Redesigning a minibinder against a DUF2384 domain-containing protein

The target is a DUF2384 domain-containing protein from Burkholderiales.

Target sequence: MNVNEMVFQSPEASDFRASIDDRPPEISAELKKRYSALIASSGPHLVIALEMLGGRDVFSHIPESLLDVHRWVSHGMPSASILHLAQAMEPLSSNALSEALGISLRTLHRKKGAQGDTLSVAQGGRTFKFAEVVAKASVVLGNRETAVQWLTSPAMGLDRQKPIDLLATPMGTQLVEELLGRIEYGVYA

Starting binder sequence: SSKLRELTEEDKKFLREAVRLAKAQVAGVESPGAKKVYDEFMEDLFNLFKEYRRDLEMTQEEFKKKIENIVEKFKKNLEKVLDRLEKERQ

Predicted structure:
Amino acid sequence: MNVNEMVFQSPEASDFRASIDDRPPEISAELKKRYSALIASSGPHLVIALEMLGGRDVFSHIPESLLDVHRWVSHGMPSASILHLAQAMEPLSSNALSEALGISLRTLHRKKGAQGDTLSVAQGGRTFKFAEVVAKASVVLGNRETAVQWLTSPAMGLDRQKPIDLLATPMGTQLVEELLGRIEYGVYA
Amino acid sequence: SSKLRELTEEDKKFLREAVRLAKAQVAGVESPGAKKVYDEFMEDLFNLFKEYRRDLEMTQEEFKKKIENIVEKFKKNLEKVLDRLEKERQ
């Protein structure tokens, strides 16, 4: 769209612009109530990330801040969170997810949780960051299915790299997060 | 008929999803050619918006399919631009 020309030229262009105006995906009323403090302190994308990791199935109290999330990860993210994440990421292959996280899915299946199996701090941190990036992409792109498709497709703004492949390093993760910011706030200006 | 369809929120979600996907594909590509391809995508989408408002017999499924076709054309045209840029740098 030539936005400058449309804004000044017709009521139909104004109606079109209003119809495509971006709105963030809504979080359910139940989740907004449950996570109200976290949303206020840190933003709604963390709710999506925590729910992808299992929500109340994997933690006993609701985090109220990013610092609470840090504490949860630091005390040992349950390995069951990987299984929840794998389900949320379908149809992403188990091998692609395993490579992105650096964690064998076979190992995680053996450690399914009721006995307190946990991820190392490093593994939990990578897992949470991955879920956070997917949550941000889901917000920016409107739904998780589109976010997964985007993560697994060559991105021209990343020199034809797949965003998921860049998540293997902190520098690559920063590039993906910056790209999502450009999509949300600054592609056209 | 002189009446115009009023788009539903689901109709608007299809449009917004297409725009978000196109933005994701073009983000960070600094090229007049890429900007032109994006502008053409937006014009195609605007023309479809006008068509859908006027054609009260077009179904939502047809509207969604036409959006998908516009997105596929955009992807193909952007790929051509990026292939040319890559060859020019070599």

All structures and binding outcomes described here are a computer model's predictions, and none has been measured.

The first mutant makes four replacements in the binder, Lys12Met, Phe46Arg, Glu79Ala and Leu82Ile, and is predicted to bind worse than the starting design, which remains the baseline. In the baseline, Phe46 on helix 2 rests against target Met6, Glu12, Ala13 and Phe16, while Lys12 meets target Ser19 and Leu82 meets target Met156. A charged arginine may suit the largely nonpolar patch around position 46 poorly, but the model cannot place this mutant reliably, and no single replacement can be blamed.

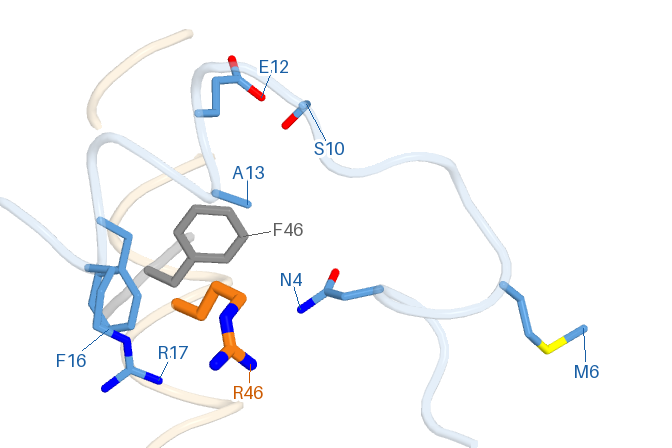
Phe46Arg near target Met6, Glu12, Ala13 and Phe16, with the old side chain in gray, the new one in orange and target residues in blue. Throughout, dashed lines are the polar contacts of just the one model drawn; a bond that most other predictions lack is treated as absent in the text.

Met42Glu with Phe49Leu ranks lower than the baseline. Both original helix 2 residues lie against target Phe16, and Phe49 also reaches target Asp15. The mutant's binding geometry is uncertain, though adding a charge and removing a ring could weaken the nonpolar cover over target Phe16.

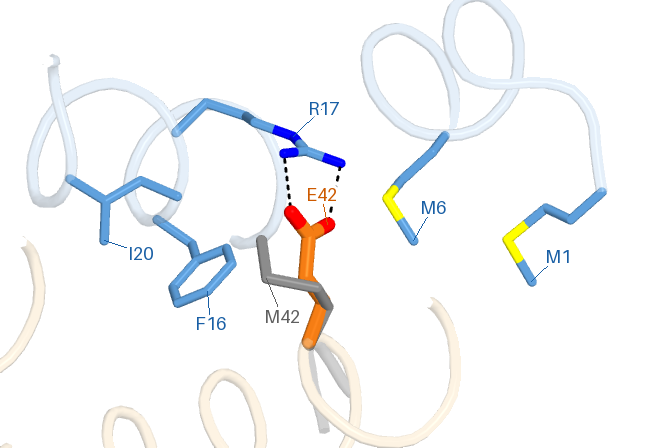
Met42Glu near target Met6, Phe16, Arg17 and Ile20.

For Leu45Phe with Phe46Ile, the predicted effect is negative. These helix 2 neighbors both touch target Phe16 in the baseline, and no dependable complex emerges once they are changed. Since both replacements are hydrophobic, the result suggests that side-chain shape matters here too.

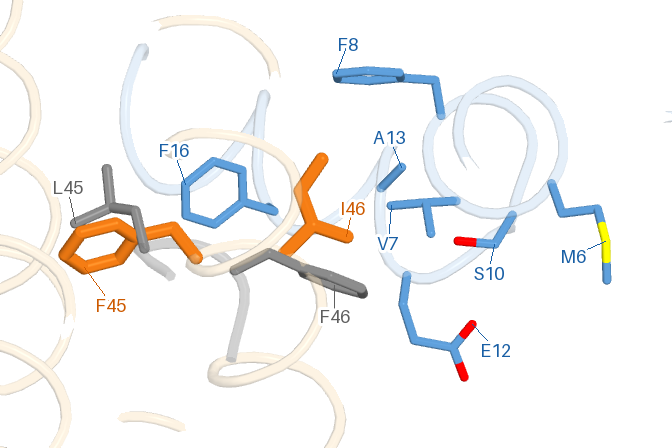
Phe46Ile and Leu45Phe with target Met6, Glu12, Ala13 and Phe16.

Val29Ile leaves predicted binding about the same and is not kept. In the loop after helix 1, either side chain leans on target Met156. The site appears to accept an extra carbon without gaining anything from it.

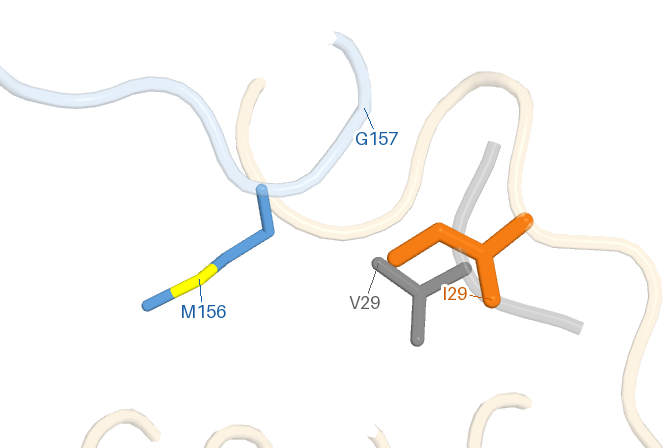
Val29Ile beside target Met156 and Gly157.

A mutant combining Ala27Leu, Leu45Phe, Phe49Leu and Arg53Trp is far less likely to bind, by the model. Ala27 is a small loop residue against target Leu179, and the other three face target Asp15 or Phe16 from helix 2. Tryptophan cannot reproduce the salt bridge from Arg53 to target Asp15, and the three enlarged side chains may crowd the interface. Without a trustworthy structure of the mutant, these explanations remain conjecture.

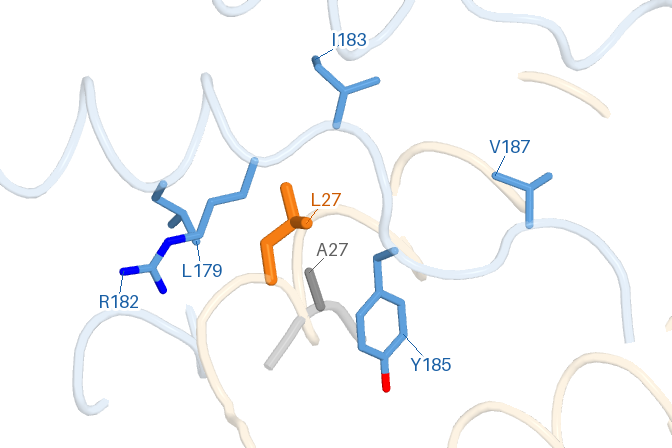
Ala27Leu among target Leu179, Arg182, Ile183 and Val187.

Phe49Asp with Glu86Trp ranks about level with the baseline, which is retained. Asp49 still touches target Phe16, and Trp86 on helix 3 finds a new contact with target Asp159. Binder Arg53 gives up its salt bridge to target Asp15 and forms a hydrogen bond to target Ser19. Neither the ring at position 49 nor that bridge seems indispensable, although the new contacts could be masking a cost.

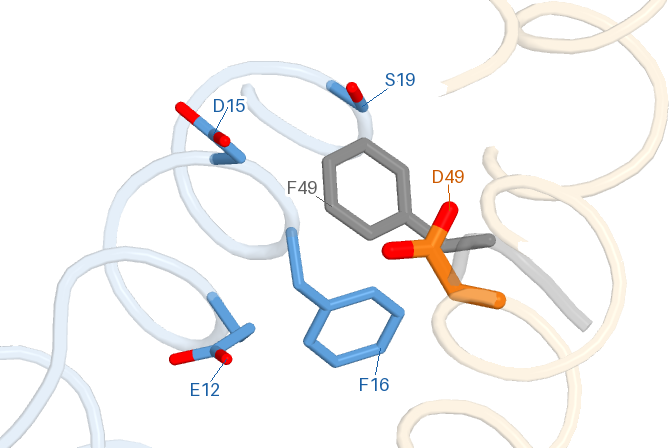
Phe49Asp with target Glu12, Asp15, Phe16 and Ser19.

The predicted effect of Leu45Glu with Phe49Tyr is neutral, so neither is carried forward. Glu45 stays against target Phe16, perhaps through the nonpolar stem of its side chain, and Tyr49 preserves the ring's contacts with target Asp15 and Phe16. Binder Arg53 switches its salt bridge from target Asp15 to target Glu12, which suggests that it has a choice of acidic partners.

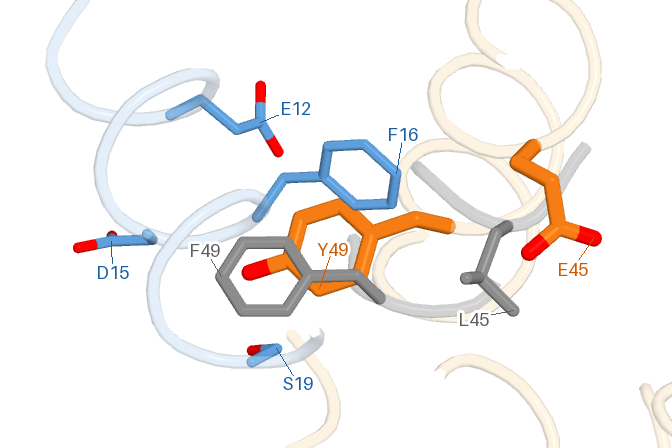
Phe49Tyr and Leu45Glu near target Glu12, Asp15 and Phe16.

Ser2Glu with Leu82Ala is expected to bind about as well as the baseline, and is set aside. Position 2 has no lasting contact with the target in either form. On helix 3, the shortened residue 82 leaves target Met156 and touches target Arg160 instead, so the leucine's contact was probably contributing little.

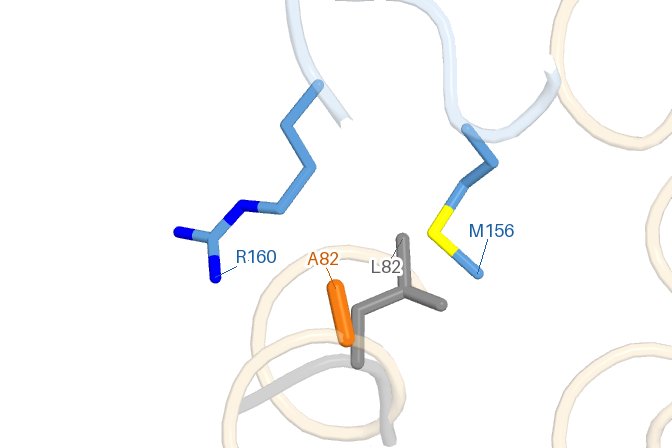
Leu82Ala beside target Met156 and Arg160.

Together, Lys23Gln, Ala24Gly, Phe49His and Arg53Met give a mutant predicted to bind worse. In the baseline, Ala24 on helix 1 sits against target Ile183, which Lys23 only grazes, while Phe49 and Arg53 both meet target Asp15. Glycine could loosen the helix, and methionine removes a charge facing an acidic patch. The model finds no clear placement for the mutant, so the cause stays open.

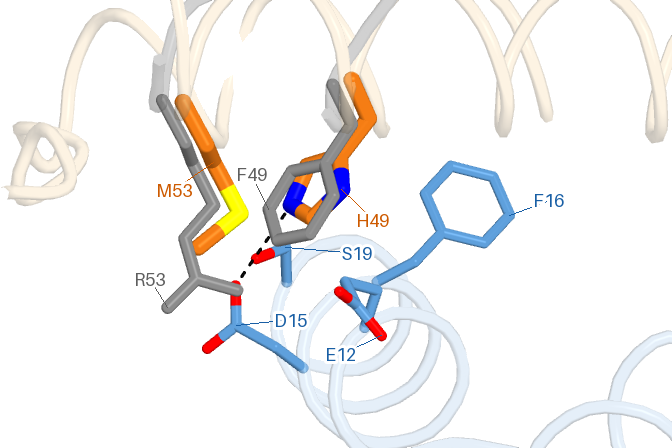
Phe49His and Arg53Met with target Glu12, Asp15, Phe16 and Ser19.

Arg16Tyr is predicted to bind better and becomes the baseline. From helix 1, the arginine touched target Ile20 and hydrogen bonded to the backbone of target Ser19. The tyrosine instead lies against target Arg23 and bonds to the backbone of target Val139. A neutral ring tipped with a hydroxyl may suit a site that offers both an arginine and an accessible backbone group, though other helix 1 contacts also shift.

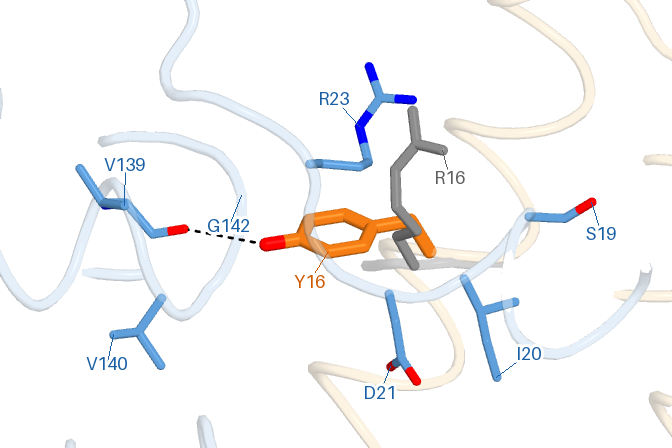
Arg16Tyr among target Ser19, Ile20, Arg23 and Val139.

Phe46Ile, now made alone, ranks lower than the new baseline. The isoleucine keeps contact with target Ala13 and Phe16, but exchanges target Met6 and Glu12 for target Val7 and Phe8. The loss can be assigned to this one replacement, and a reasonable inference is that a flat aromatic ring fits the patch better than a short, branched side chain.

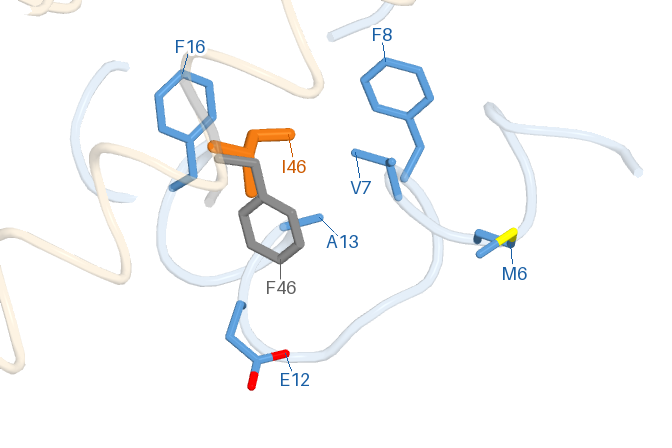
Phe46Ile with target Met6, Val7, Phe8, Ala13 and Phe16.

Tyr16Arg with Leu82Met has a positive predicted effect, and both are adopted. Arg16 returns to target Ile20, close to the like charge of target Arg23. Met82 lies against target Met156, as the leucine did, and neighboring Asp83 regains a salt bridge to target Arg160. Because position 16 has reverted, this mutant differs from the starting design only by Leu82Met, which therefore accounts for its advantage over the start. The longer, more flexible methionine may settle more closely against its partner.

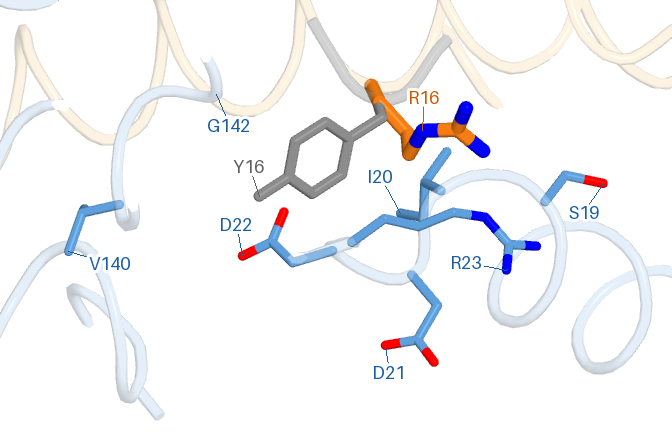
Tyr16Arg near target Ser19, Ile20 and Arg23.

The mutant carrying Ser2Lys, Glu30Asp, Ala34Gly and Glu43Arg is expected to be a stronger binder and takes over as the baseline. In the loop, Asp30 maintains the glutamate's salt bridge to target Arg182. Lys2 makes no steady contact, and on helix 2, Gly34 and Arg43 merely brush target Tyr188 and Met1, respectively. A salt bridge appears elsewhere, between binder Arg89 and target Asp159, but the contacts do not reveal which replacement helps.

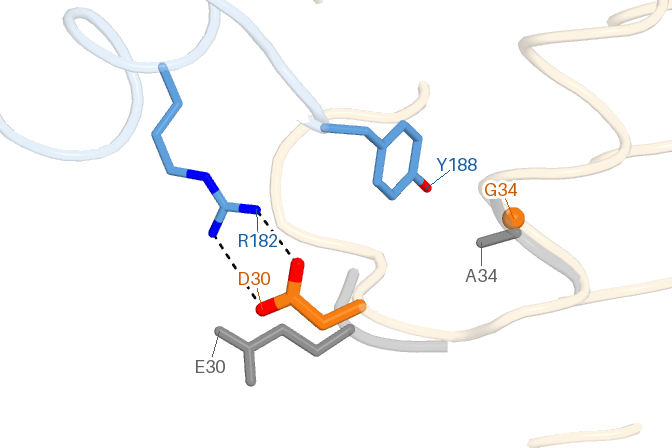
Glu30Asp and Ala34Gly with target Arg182 and Tyr188.

With Lys12Met, Arg16Trp, Glu79Asn and Glu86Arg, the binder is less likely to bind, by the model. Met12 and Asn79 keep much the same contacts as before, while Trp16 spreads across target Ile20, Arg23, Leu141 and Gly142. On helix 3, however, Glu86 had formed a salt bridge with target Arg160, and Arg86 puts a positive charge beside that same residue. Repulsion may outweigh the tryptophan's broader contact, although the two effects are not separated.

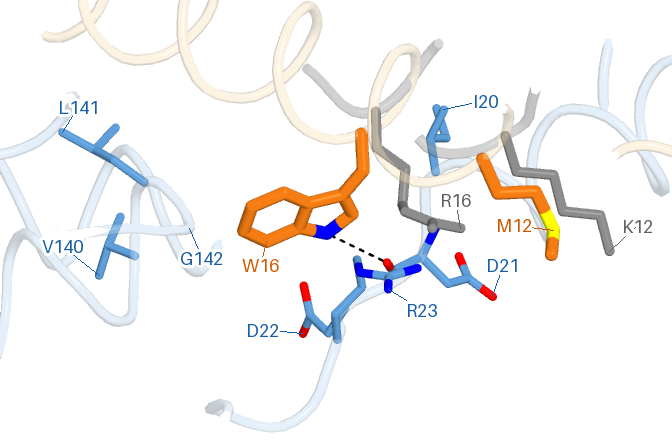
Arg16Trp and Lys12Met with target Ile20, Asp21, Arg23 and Leu141.

Asp30Thr with Arg53Glu ranks far lower. Thr30 loses the loop's salt bridge to target Arg182, and Glu53 turns an attraction to target Asp15 into a close approach of two negative charges. Earlier mutants lost the bridge to target Asp15 at no evident cost while keeping Arg53, so the charge reversal, the broken loop bridge or both probably explain the large drop.

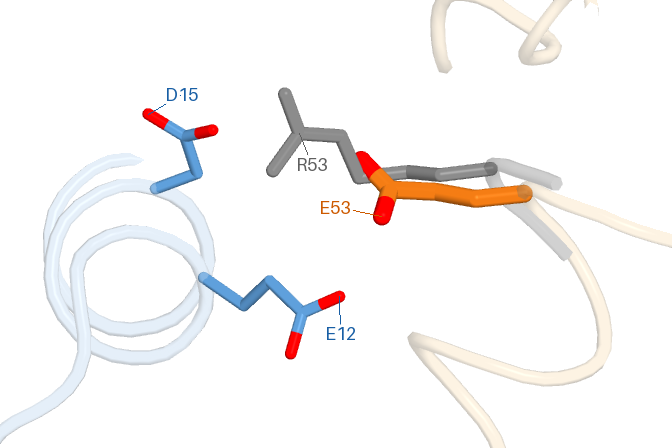
Arg53Glu beside target Glu12 and Asp15.

Arg20Val with Val37Thr is more likely to bind, by the model, and the pair enters the baseline. On helix 1, Arg20 formed a salt bridge with target Asp22 and touched target Leu141 and Gly142, whereas Val20 keeps only the leucine contact. A compact hydrophobic residue may serve that spot better, since exposed salt bridges often yield little net energy. Position 37 on helix 2 has no stable target contact, but an indirect contribution cannot be excluded.

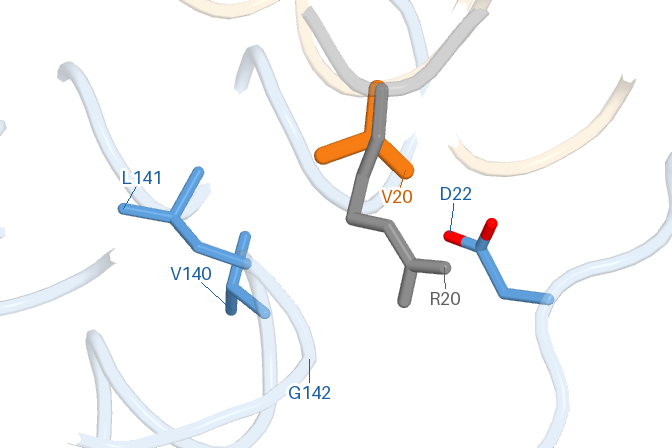
Arg20Val near target Asp22, Leu141 and Gly142.

Val20Arg with Val26Gly is expected to make a much weaker binder. Arg20 recovers its bridge to target Asp22. At the end of helix 1, Val26 had nestled against target Val187 and Tyr188, and glycine offers only a backbone hydrogen bond to the tyrosine. Binder Lys23, Lys35 and Tyr38 also lose contacts with these two target residues. The drop exceeds the preceding gain, which suggests that removing the Val26 side chain adds to any cost of restoring the arginine.

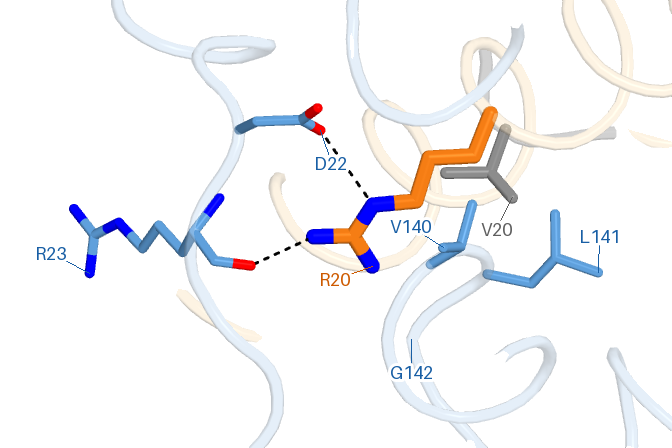
Val20Arg with target Asp22, Arg23, Leu141 and Gly142.

The predicted effect of Leu45Lys is strongly negative. Lysine still touches target Phe16, and the only contact lost is the packing of binder Arg53 against target Asp15, so the contacts hardly explain the size of the change. Glutamate was tolerated here alongside Phe49Tyr. The difficulty may therefore lie in lysine's positive charge or its length, rather than in polarity as such.

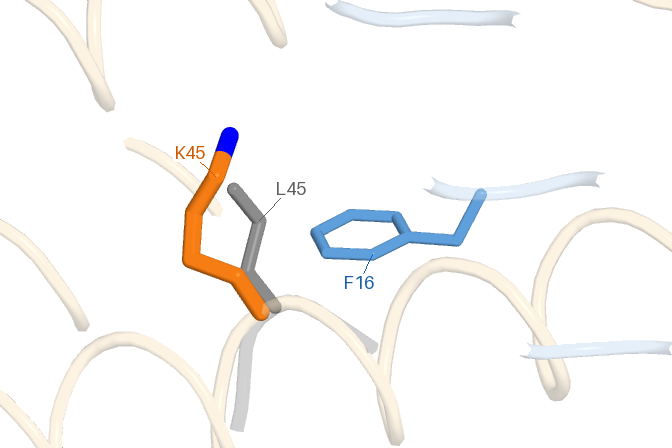
Leu45Lys beside target Phe16.

The best design overall is the baseline established by Arg20Val and Val37Thr, which also carries Ser2Lys, Glu30Asp, Ala34Gly, Glu43Arg and Leu82Met. It ranks far higher than the starting design, and its interface is modelled with confidence.

Final binder sequence: SKKLRELTEEDKKFLREAVVLAKAQVAGVDSPGGKKTYDEFMRDLFNLFKEYRRDLEMTQEEFKKKIENIVEKFKKNLEKVMDRLEKERQ

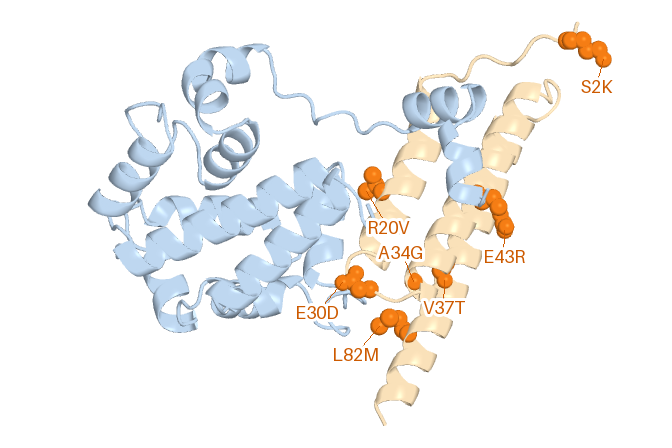
The whole final complex, with the target in pale blue, the binder in pale orange and side chains that differ from the start as orange spheres.

Against this target, the predictions favor hydrophobic contacts bordered by complementary charges. On binder helix 2, Met42, Leu45, Phe46 and Phe49 surround target Phe16. Single replacements support phenylalanine over isoleucine at 46 and leucine over lysine at 45, while position 49 appears more forgiving. On helix 1 and the following loop, the favored design sets Leu15 and Val19 against target Ile20, Val20 against target Leu141, and Val26 against target Val187 and Tyr188, although the evidence for positions 20 and 26 comes from paired replacements. Target Met156 accepts valine or isoleucine at binder position 29 and is best served, among the residues tried at 82, by methionine.

Around these patches, the predictions favor basic residues at binder positions 53 and 54 facing target Asp15 and Glu12, and an acidic residue at 30 facing target Arg182. On helix 3, acids at 79, 83 and 86 pair with target Arg160, and Arg89 pairs with target Asp159. Mutants with several replacements advise against reversing the charge at 53 or 86, reducing Val26 to glycine, or disturbing Met42 and Phe49 together.